Designing a nanobody against the chaperone NapD

The most distinctive residue at this site on NapD, a chaperone from Rhodobacterales, is a strand glutamate that directly follows a leucine and a phenylalanine, putting a negative charge beside a hydrophobic patch.

Target sequence: MNNELHISSLLVRSNPARMAAVLDTIKSMPNAEISQTDPSGKIIVLFEADSDRAIGDALAKIQLLDGVASAALVFHQTCDAQELALQEGTPQ

Starting nanobody: QVQLQESGGGLVQPGGSLRLSCAASGFTVNDHTMGWVRQAPGEGREWVSAIIGGSTKTYYADSVKGRFTIARDNVKNTLYLLMDSLKSDDTAVYYCARRTLILSTGRGYYGYWGQGTQVTVSS

Modelled complex:
């Protein structure tokens, strides 16, 4: 239970003229990672959190941002916190 | 640009203590899941500990549980590993690392690493 890890992706559709400000706000949120952006205002955000609630709170906050037309959960994955032990990256 | 710089390693006797530091720049430590990974000579990398971004939840490998404490200082933008009751098996290069997420798999991994700091525990 207290060993859950949640990974989610959100699709955000923003006004292109306001996309820079939307991106700045999203980047300030804990565990938010901008995966893709598109000049049309489309933003893909990945989240990693210790609870469903943290994901839901992030989604609700983004949906209310000035310049955001919509935000939706694309996928949500719950896994064991042992996922934190995976080391597929290479040292810089 | 993301940079991580470890310090605080050294030579210590069994039973001793060390505090490792990881100074971060280019990002806010509290906004990301951070971890420590170690590599002993001739060995693969071994995950040690992680702290979830924006949370107080911490996780440890069984080999260090009860002896090591991961912590972050948001004022200094720095991650720590407090190591107590050190043993010869703890001898390794210790790396600070930041998790990143892969869109195509929905998985996380440690995508940003420091240069490492050497910890040597010997009698």
């Amino acid at each position: 239970m207290n060993n859950e890890l949640h990974i989610s992706s959100l699709l955000v559709r923003s006004n292109p003229a306001r996309m820079a400000a939307v991106l700045d706000t999203i980047k300030s949120m804990p565990n938010a990672e901008i995966s893709q952006t598109d000049p049309s205002g489309k933003i893909i955000v990945l989240f990693e959190a210790d609870s469903d609630r943290a994901i839901g709170d992030a989604l609700a906050k983004i949906q209310l941002l000035d310049g955001v037309a919509s935000a939706a959960l694309v996928f949500h994955q719950t896994c064991d916190a042992q996922e934190l032990a995976l080391q597929e990256g290479t040292p810089q | 640009q993301v940079q991580l710089q470890e310090s605080g390693g050294g030579l210590v006797q069994p039973g001793g203590s060390l505090r490792l530091s990881c100074a971060a720049s280019g990002f806010t430590v509290n906004d990301h899941t951070m971890g420590w990974v170690r590599q002993a000579p001739g060995e693969g990398r071994e995950w040690v500990s992680a702290i979830i971004g924006g949370s107080t939840k911490t996780y440890y490998a069984d080999s260090v549980k009860g002896r090591f404490t991961i912590a972050r200082d948001n004022v200094k933008n720095t991650l720590y590993l407090l190591m107590d009751s050190l043993k010869s098996d703890d001898t390794a290069v210790y790396y600070c690392a930041r998790r990143t997420l892969i869109l195509s798999t929905g998985r996380g991994y440690y995508g940003y690493w420091g240069q490492g700091t050497q910890v040597t525990v010997s009698s």

Numbering is sequential along each chain and follows no antibody scheme. All structures here are computed models, and all outcomes are predictions drawn from them, not measurements.

That glutamate is target E48. At the start it pairs with binder R99 in CDR3, while binder L101 and L103 cover the neighboring strand surface. CDR1 meets the target loop at P30 and N31, and several binder residues surround target L84. Each candidate is compared with the parent sequence, meaning the best design so far.

1. G54->F in CDR2 with R99->N in CDR3 is predicted to destabilize the complex greatly. In the parent sequence, binder G54 grazes target P30 and N31, while binder R99 forms a salt bridge with E48, lies against L84 and hydrogen bonds to the E83 backbone. Asparagine lacks arginine's reach and charge, but the candidate has no reliable pose and either edit could be responsible.

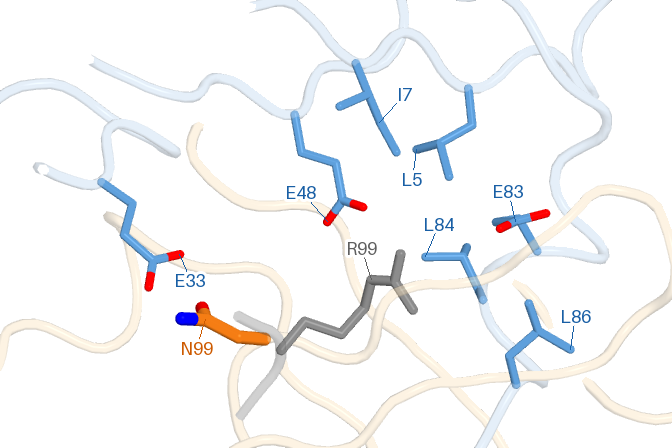
R99->N laid onto the parent pose, with the old side chain gray, the new one orange and target residues, including E48, E83 and L84, blue. Throughout, dashed lines are the polar contacts of just the one model drawn; the description keeps to bonds found in a majority of the models.

2. R99->L alone is predicted to bind far worse, and again no dependable pose emerges. This isolates binder position 99. Leucine offers hydrocarbon for packing but cannot pair with target E48 or donate a side-chain hydrogen bond, so arginine's long, charged side chain is probably what matters.

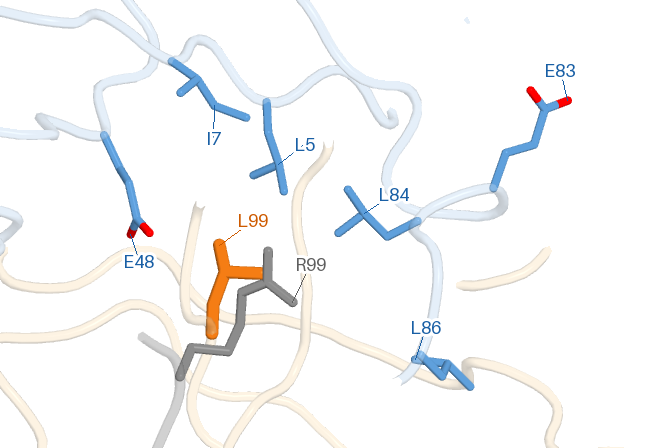
R99->L near target E48, E83 and L84.

3. Combining L101->Q and R107->H in CDR3 is predicted to impair binding. Binder L101 covers target L46, F47 and E48 and makes a backbone hydrogen bond to E33, whereas glutamine retains only L46. Binder H107 still touches target E83 but loses the salt bridge. Either loss could explain the result.

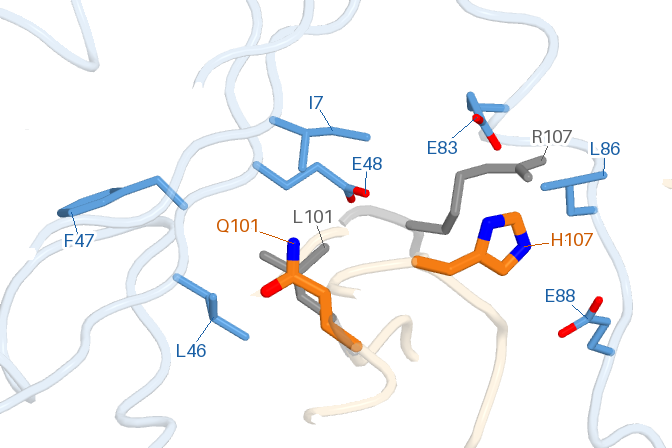
L101->Q and R107->H with target L46, F47, E48 and E83.

4. With G54->V in CDR2 and G108->F in CDR3, the candidate is far inferior by the score. Both glycines make only glancing contact, the first with target P30 and N31, the second with I7 and L86. Added bulk might distort a loop, but without a trustworthy pose the cause stays open.

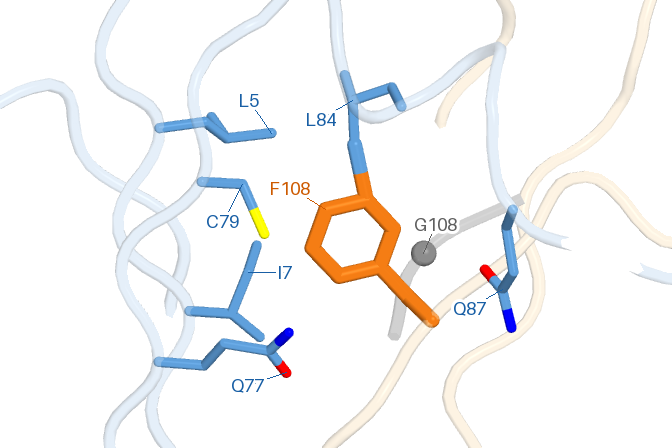
G108->F among target I7, Q77, L84 and Q87.

5. D31->I in CDR1 and K57->R in CDR2 leave predicted binding about the same. Binder I31 keeps the contact with target P30 and the backbone bond to N31, and adds S28. Binder R57 moves from target D50 to N2. Elsewhere, hydrogen bonds to target E48 and E33 disappear, perhaps offsetting any gain, and the parent sequence stays.

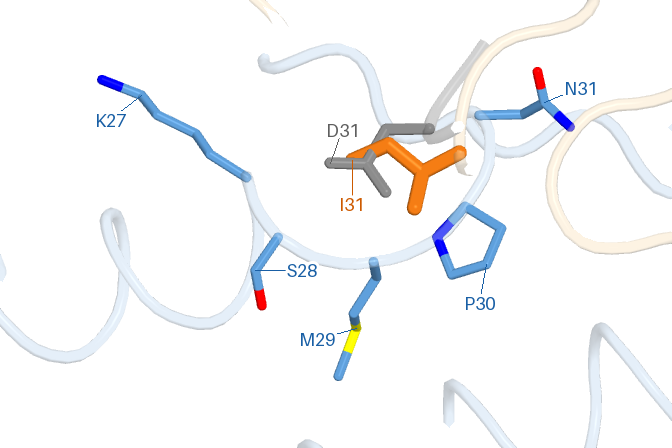
D31->I beside target S28, P30 and N31.

6. The CDR3 pair T100->S and Y109->R is level with the parent sequence by the score. Serine gives up threonine's hydrogen bond to target E33, and binder position 109 slides along the target's tail from E88 and G89 to G89 and P91. Neither original side chain appears essential, and neither edit is kept.

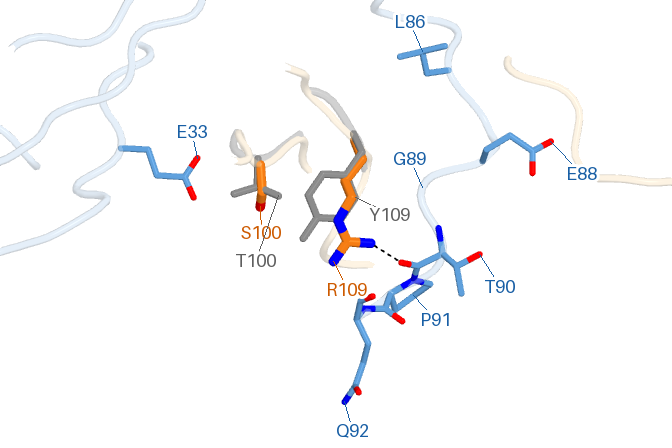
T100->S and Y109->R with target E33, E88, G89 and P91.

7. G54->A with L101->M makes no appreciable difference to predicted binding and is not retained. The binder's new alanine rests on target P30. Methionine loses the backbone bond to target E33 but lies against E33, L46, F47 and E48, which suggests that another sizable hydrophobic side chain can stand in for leucine.

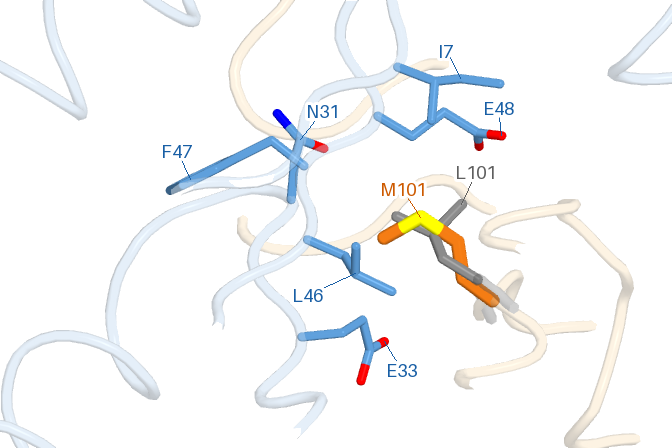
L101->M against target E33, L46, F47 and E48.

8. T100->Y in CDR3 is predicted to improve binding. Threonine hydrogen bonds to target E33, whereas the longer tyrosine reaches the backbone of P91 in the target's tail. That link seems to outweigh the contacts lost by binder R45, L103 and R107. The edit is carried forward into the parent sequence.

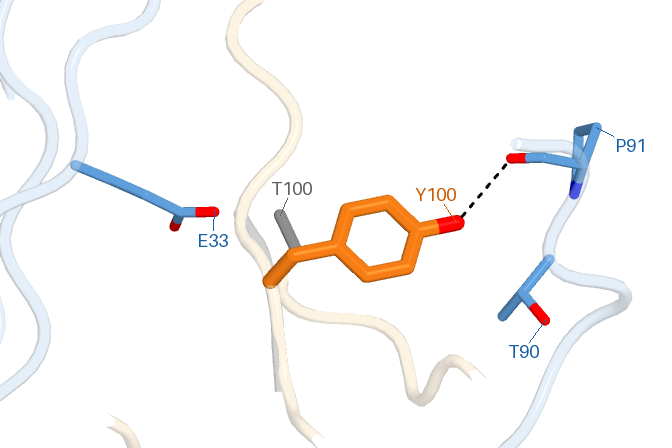
T100->Y with target E33, T90 and P91.

9. Y59->K in CDR2 plus G106->S in CDR3 leaves the modeled complex about as stable as before. Binder position 59 trades target A81 and L84 for N3, L5 and a hydrogen bond to the E4 backbone, while binder S106 meets target F75. The pose shifts, with gains and losses elsewhere that apparently cancel. The parent sequence is unchanged.

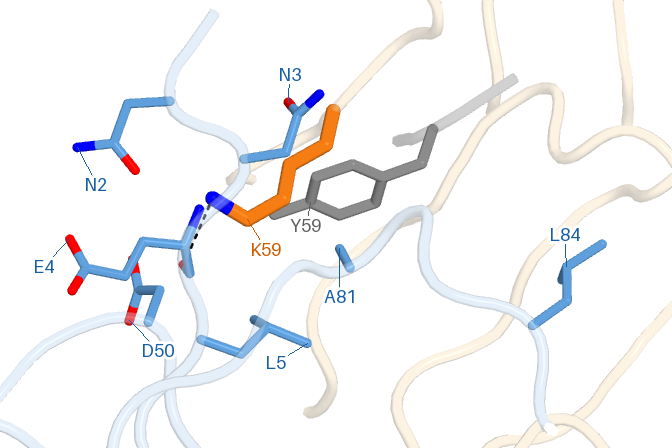
Y59->K near target N3, E4, L5, A81 and L84.

10. D31->N in CDR1 and Y110->W in CDR3 together are predicted to stabilize the complex. Binder N31 contacts target P30 and N31 just as aspartate does, though shedding a negative charge may suit this acidic target. Binder W110 keeps the hydrogen bond to the target L84 backbone, loses the packing there and adds a backbone bond to G89. Binder Y59 also gains a bond to target E4. Both edits are kept, and their effects cannot be separated.

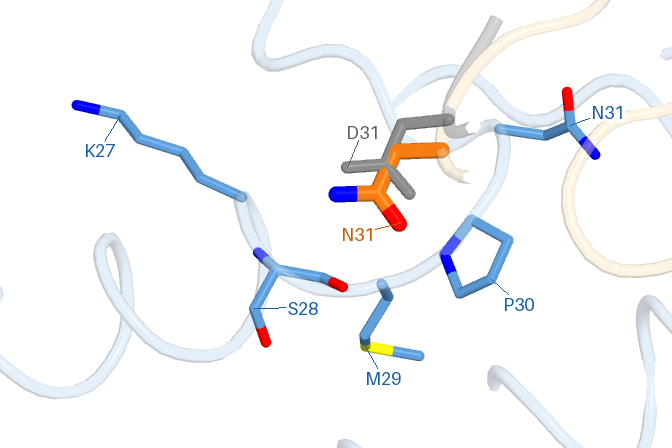
Binder D31->N beside target S28, P30 and N31.

11. The candidate carrying G106->F and R107->L in CDR3 is predicted to bind worse. Phenylalanine spreads over target I7, S8, S9, L46, F75 and Q77, a surface glycine hardly reaches. Leucine, however, exchanges the salt bridge with target E83 for contact with Q87. The lost charge pair may outweigh the new packing, or the ring may fit poorly.

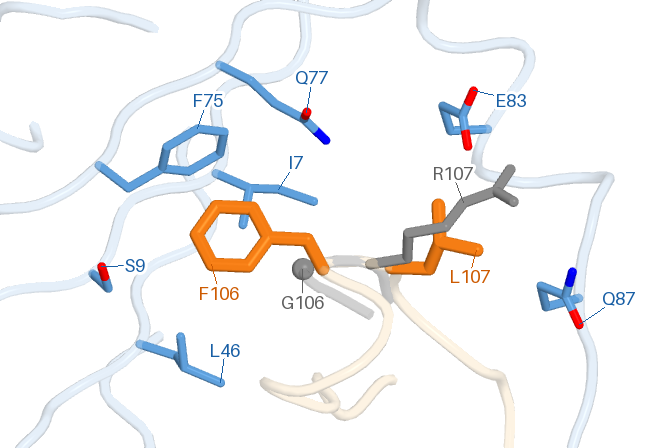
G106->F and R107->L with target I7, F75, Q77, E83 and Q87.

12. L101->G with Y109->R is predicted to impair binding severely, and the binder cannot be placed with confidence. Glycine removes the side chain covering target E33, L46, F47 and E48, while binder Y109 in this parent sequence touches target Q87. Since Y109->R is tolerated in candidate 6, the missing leucine is the likelier cause.

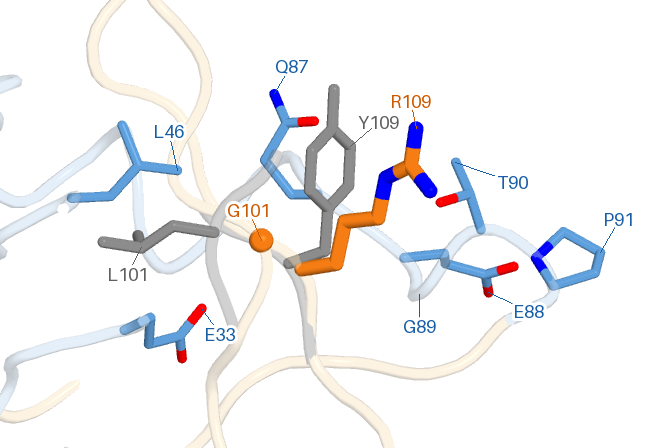
L101->G and Y109->R laid onto the parent pose, with target E33, L46 and Q87.

13. Pairing K57->S with L101->R gives a candidate far inferior by the score. Binder S57 loses target N2 but hydrogen bonds to D50. Binder R101 forms salt bridges with target E48 and E83, yet leaves L46 and F47, and binder R107 loses its own bridge to E83. New charge pairs seem a poor substitute for hydrophobic cover here, in line with the other edits at position 101.

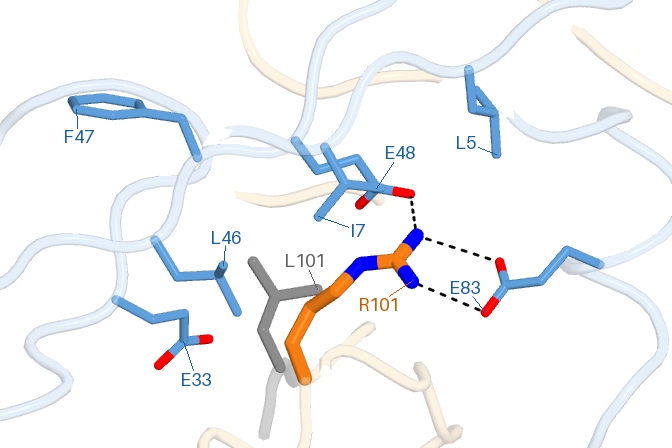
L101->R among target I7, L46, F47, E48 and E83.

14. K57->R and Y100->W are predicted to destabilize the complex. Arginine reproduces lysine's contacts with target N2 and D50. Tryptophan leans on target P91 but loses the bond that tyrosine makes, in this parent sequence, to the T90 backbone. That points to the tyrosine hydroxyl, although the edit is not tested alone.

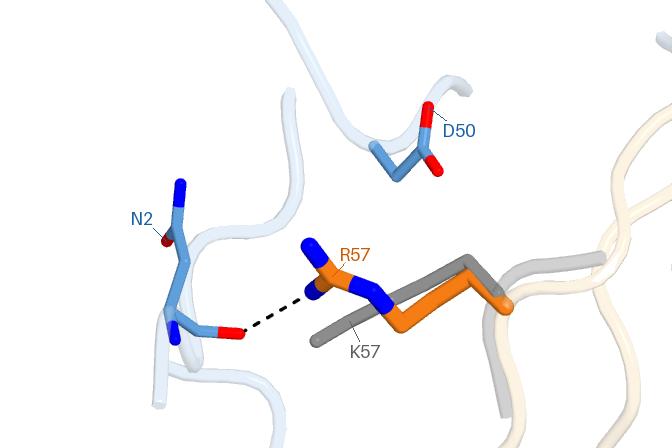
K57->R with target N2 and D50.

15. With Y59->R in CDR2 and R107->Y in CDR3, the nanobody is predicted to bind much worse. Binder Y59 lies against target N3, A81 and L84 and bonds to the E4 backbone, and binder R107 pairs with target E83. Both sets of contacts are at risk, but there is no credible pose to show which gives way.

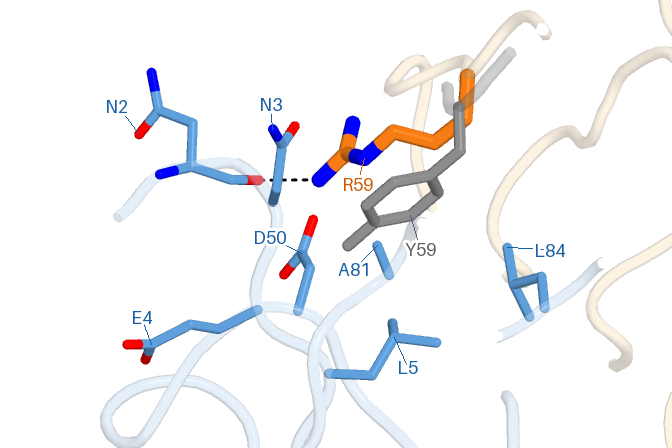
Y59->R near target N3, E4, A81 and L84.

16. The single CDR3 edit L103->T is predicted to impair binding sharply. Leucine spans target S35, Q36, I44 and L46, while threonine reaches only L46, and contacts with the target's tail also rearrange. The shorter, more polar side chain probably leaves too much of this hydrophobic strand surface uncovered.

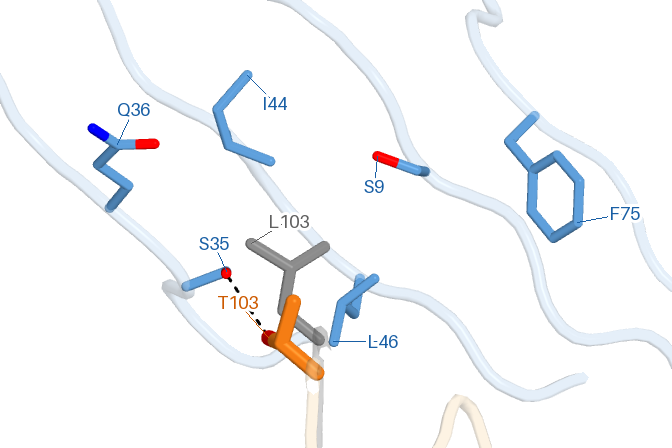
L103->T over target S35, Q36, I44 and L46.

17. G54->I in CDR2 with G106->L in CDR3 is superior by the score. Binder I54 nestles against target P30, F47, A49 and A54 and makes a backbone hydrogen bond to target N31. Binder L106 settles on target F75. Both seem to fill space that glycine leaves empty, and both are carried forward, with the credit shared. Position 54 can evidently take a branched side chain, which casts suspicion on G108->F in candidate 4.

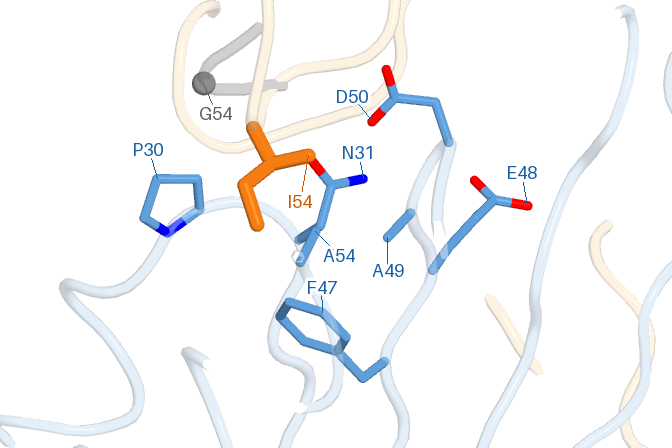
Binder G54->I among target P30, N31, F47, A49 and A54.

18. G53->I in CDR2 is predicted to destabilize the complex greatly. Binder G53 makes a backbone hydrogen bond to target N31. Isoleucine loses it and sits on target P30, while binder N31, T33 and I52 lose contacts with target P30, E48 and A49, respectively. The side chain probably crowds a closely fitted loop.

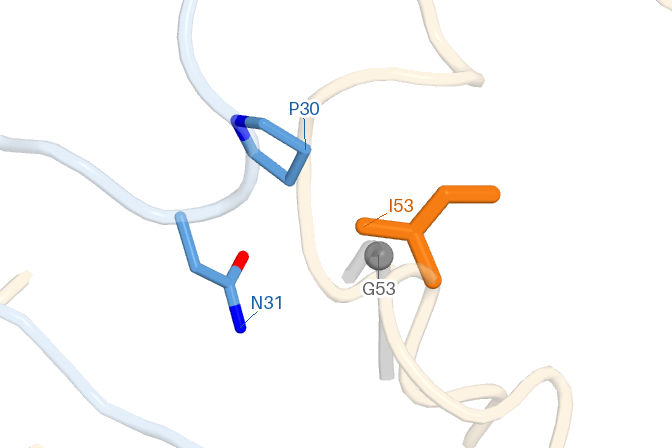
G53->I beside target P30 and N31.

The best design overall is candidate 17, which carries D31->N, G54->I, T100->Y, G106->L and Y110->W. It is predicted to bind far better than the start, with a confidently modeled interface.

Final sequence: QVQLQESGGGLVQPGGSLRLSCAASGFTVNNHTMGWVRQAPGEGREWVSAIIGISTKTYYADSVKGRFTIARDNVKNTLYLLMDSLKSDDTAVYYCARRYLILSTLRGYWGYWGQGTQVTVSS

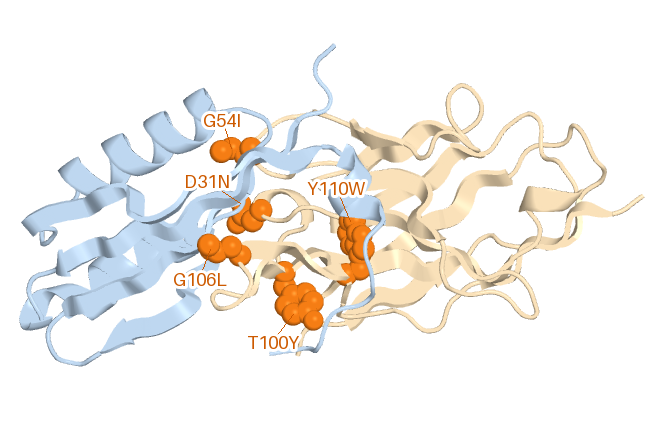
The final complex, with the target pale blue, the binder pale orange and side chains that differ from the start as orange spheres.

For this target, the predictions favor positive charge next to hydrophobic cover in CDR3. Single edits give the clearest support to binder R99, paired with target E48, and binder L103, over target I44 and L46. Paired edits suggest leucine or methionine at binder position 101, over target L46 and F47, and arginine at binder position 107, facing target E83.

Around that core, the models favor binder Y100 for hydrogen bonding to the backbone of the target's tail. They also favor two pairs of binder residues: the aliphatic I54 and L106, against target F47 and F75, and N31 with W110. Binder W47, A50 and Y59 remain around target L84.

The predictions argue against a short, neutral side chain at binder position 99, a polar or tiny one at 101, a small polar one at 103, and bulk at 53. Losing the charge at 107 or enlarging 108 also looks risky. Extra contacts alone are no guide, since candidates that gain them while giving up the core's charge pairs or hydrophobic cover are predicted to bind worse.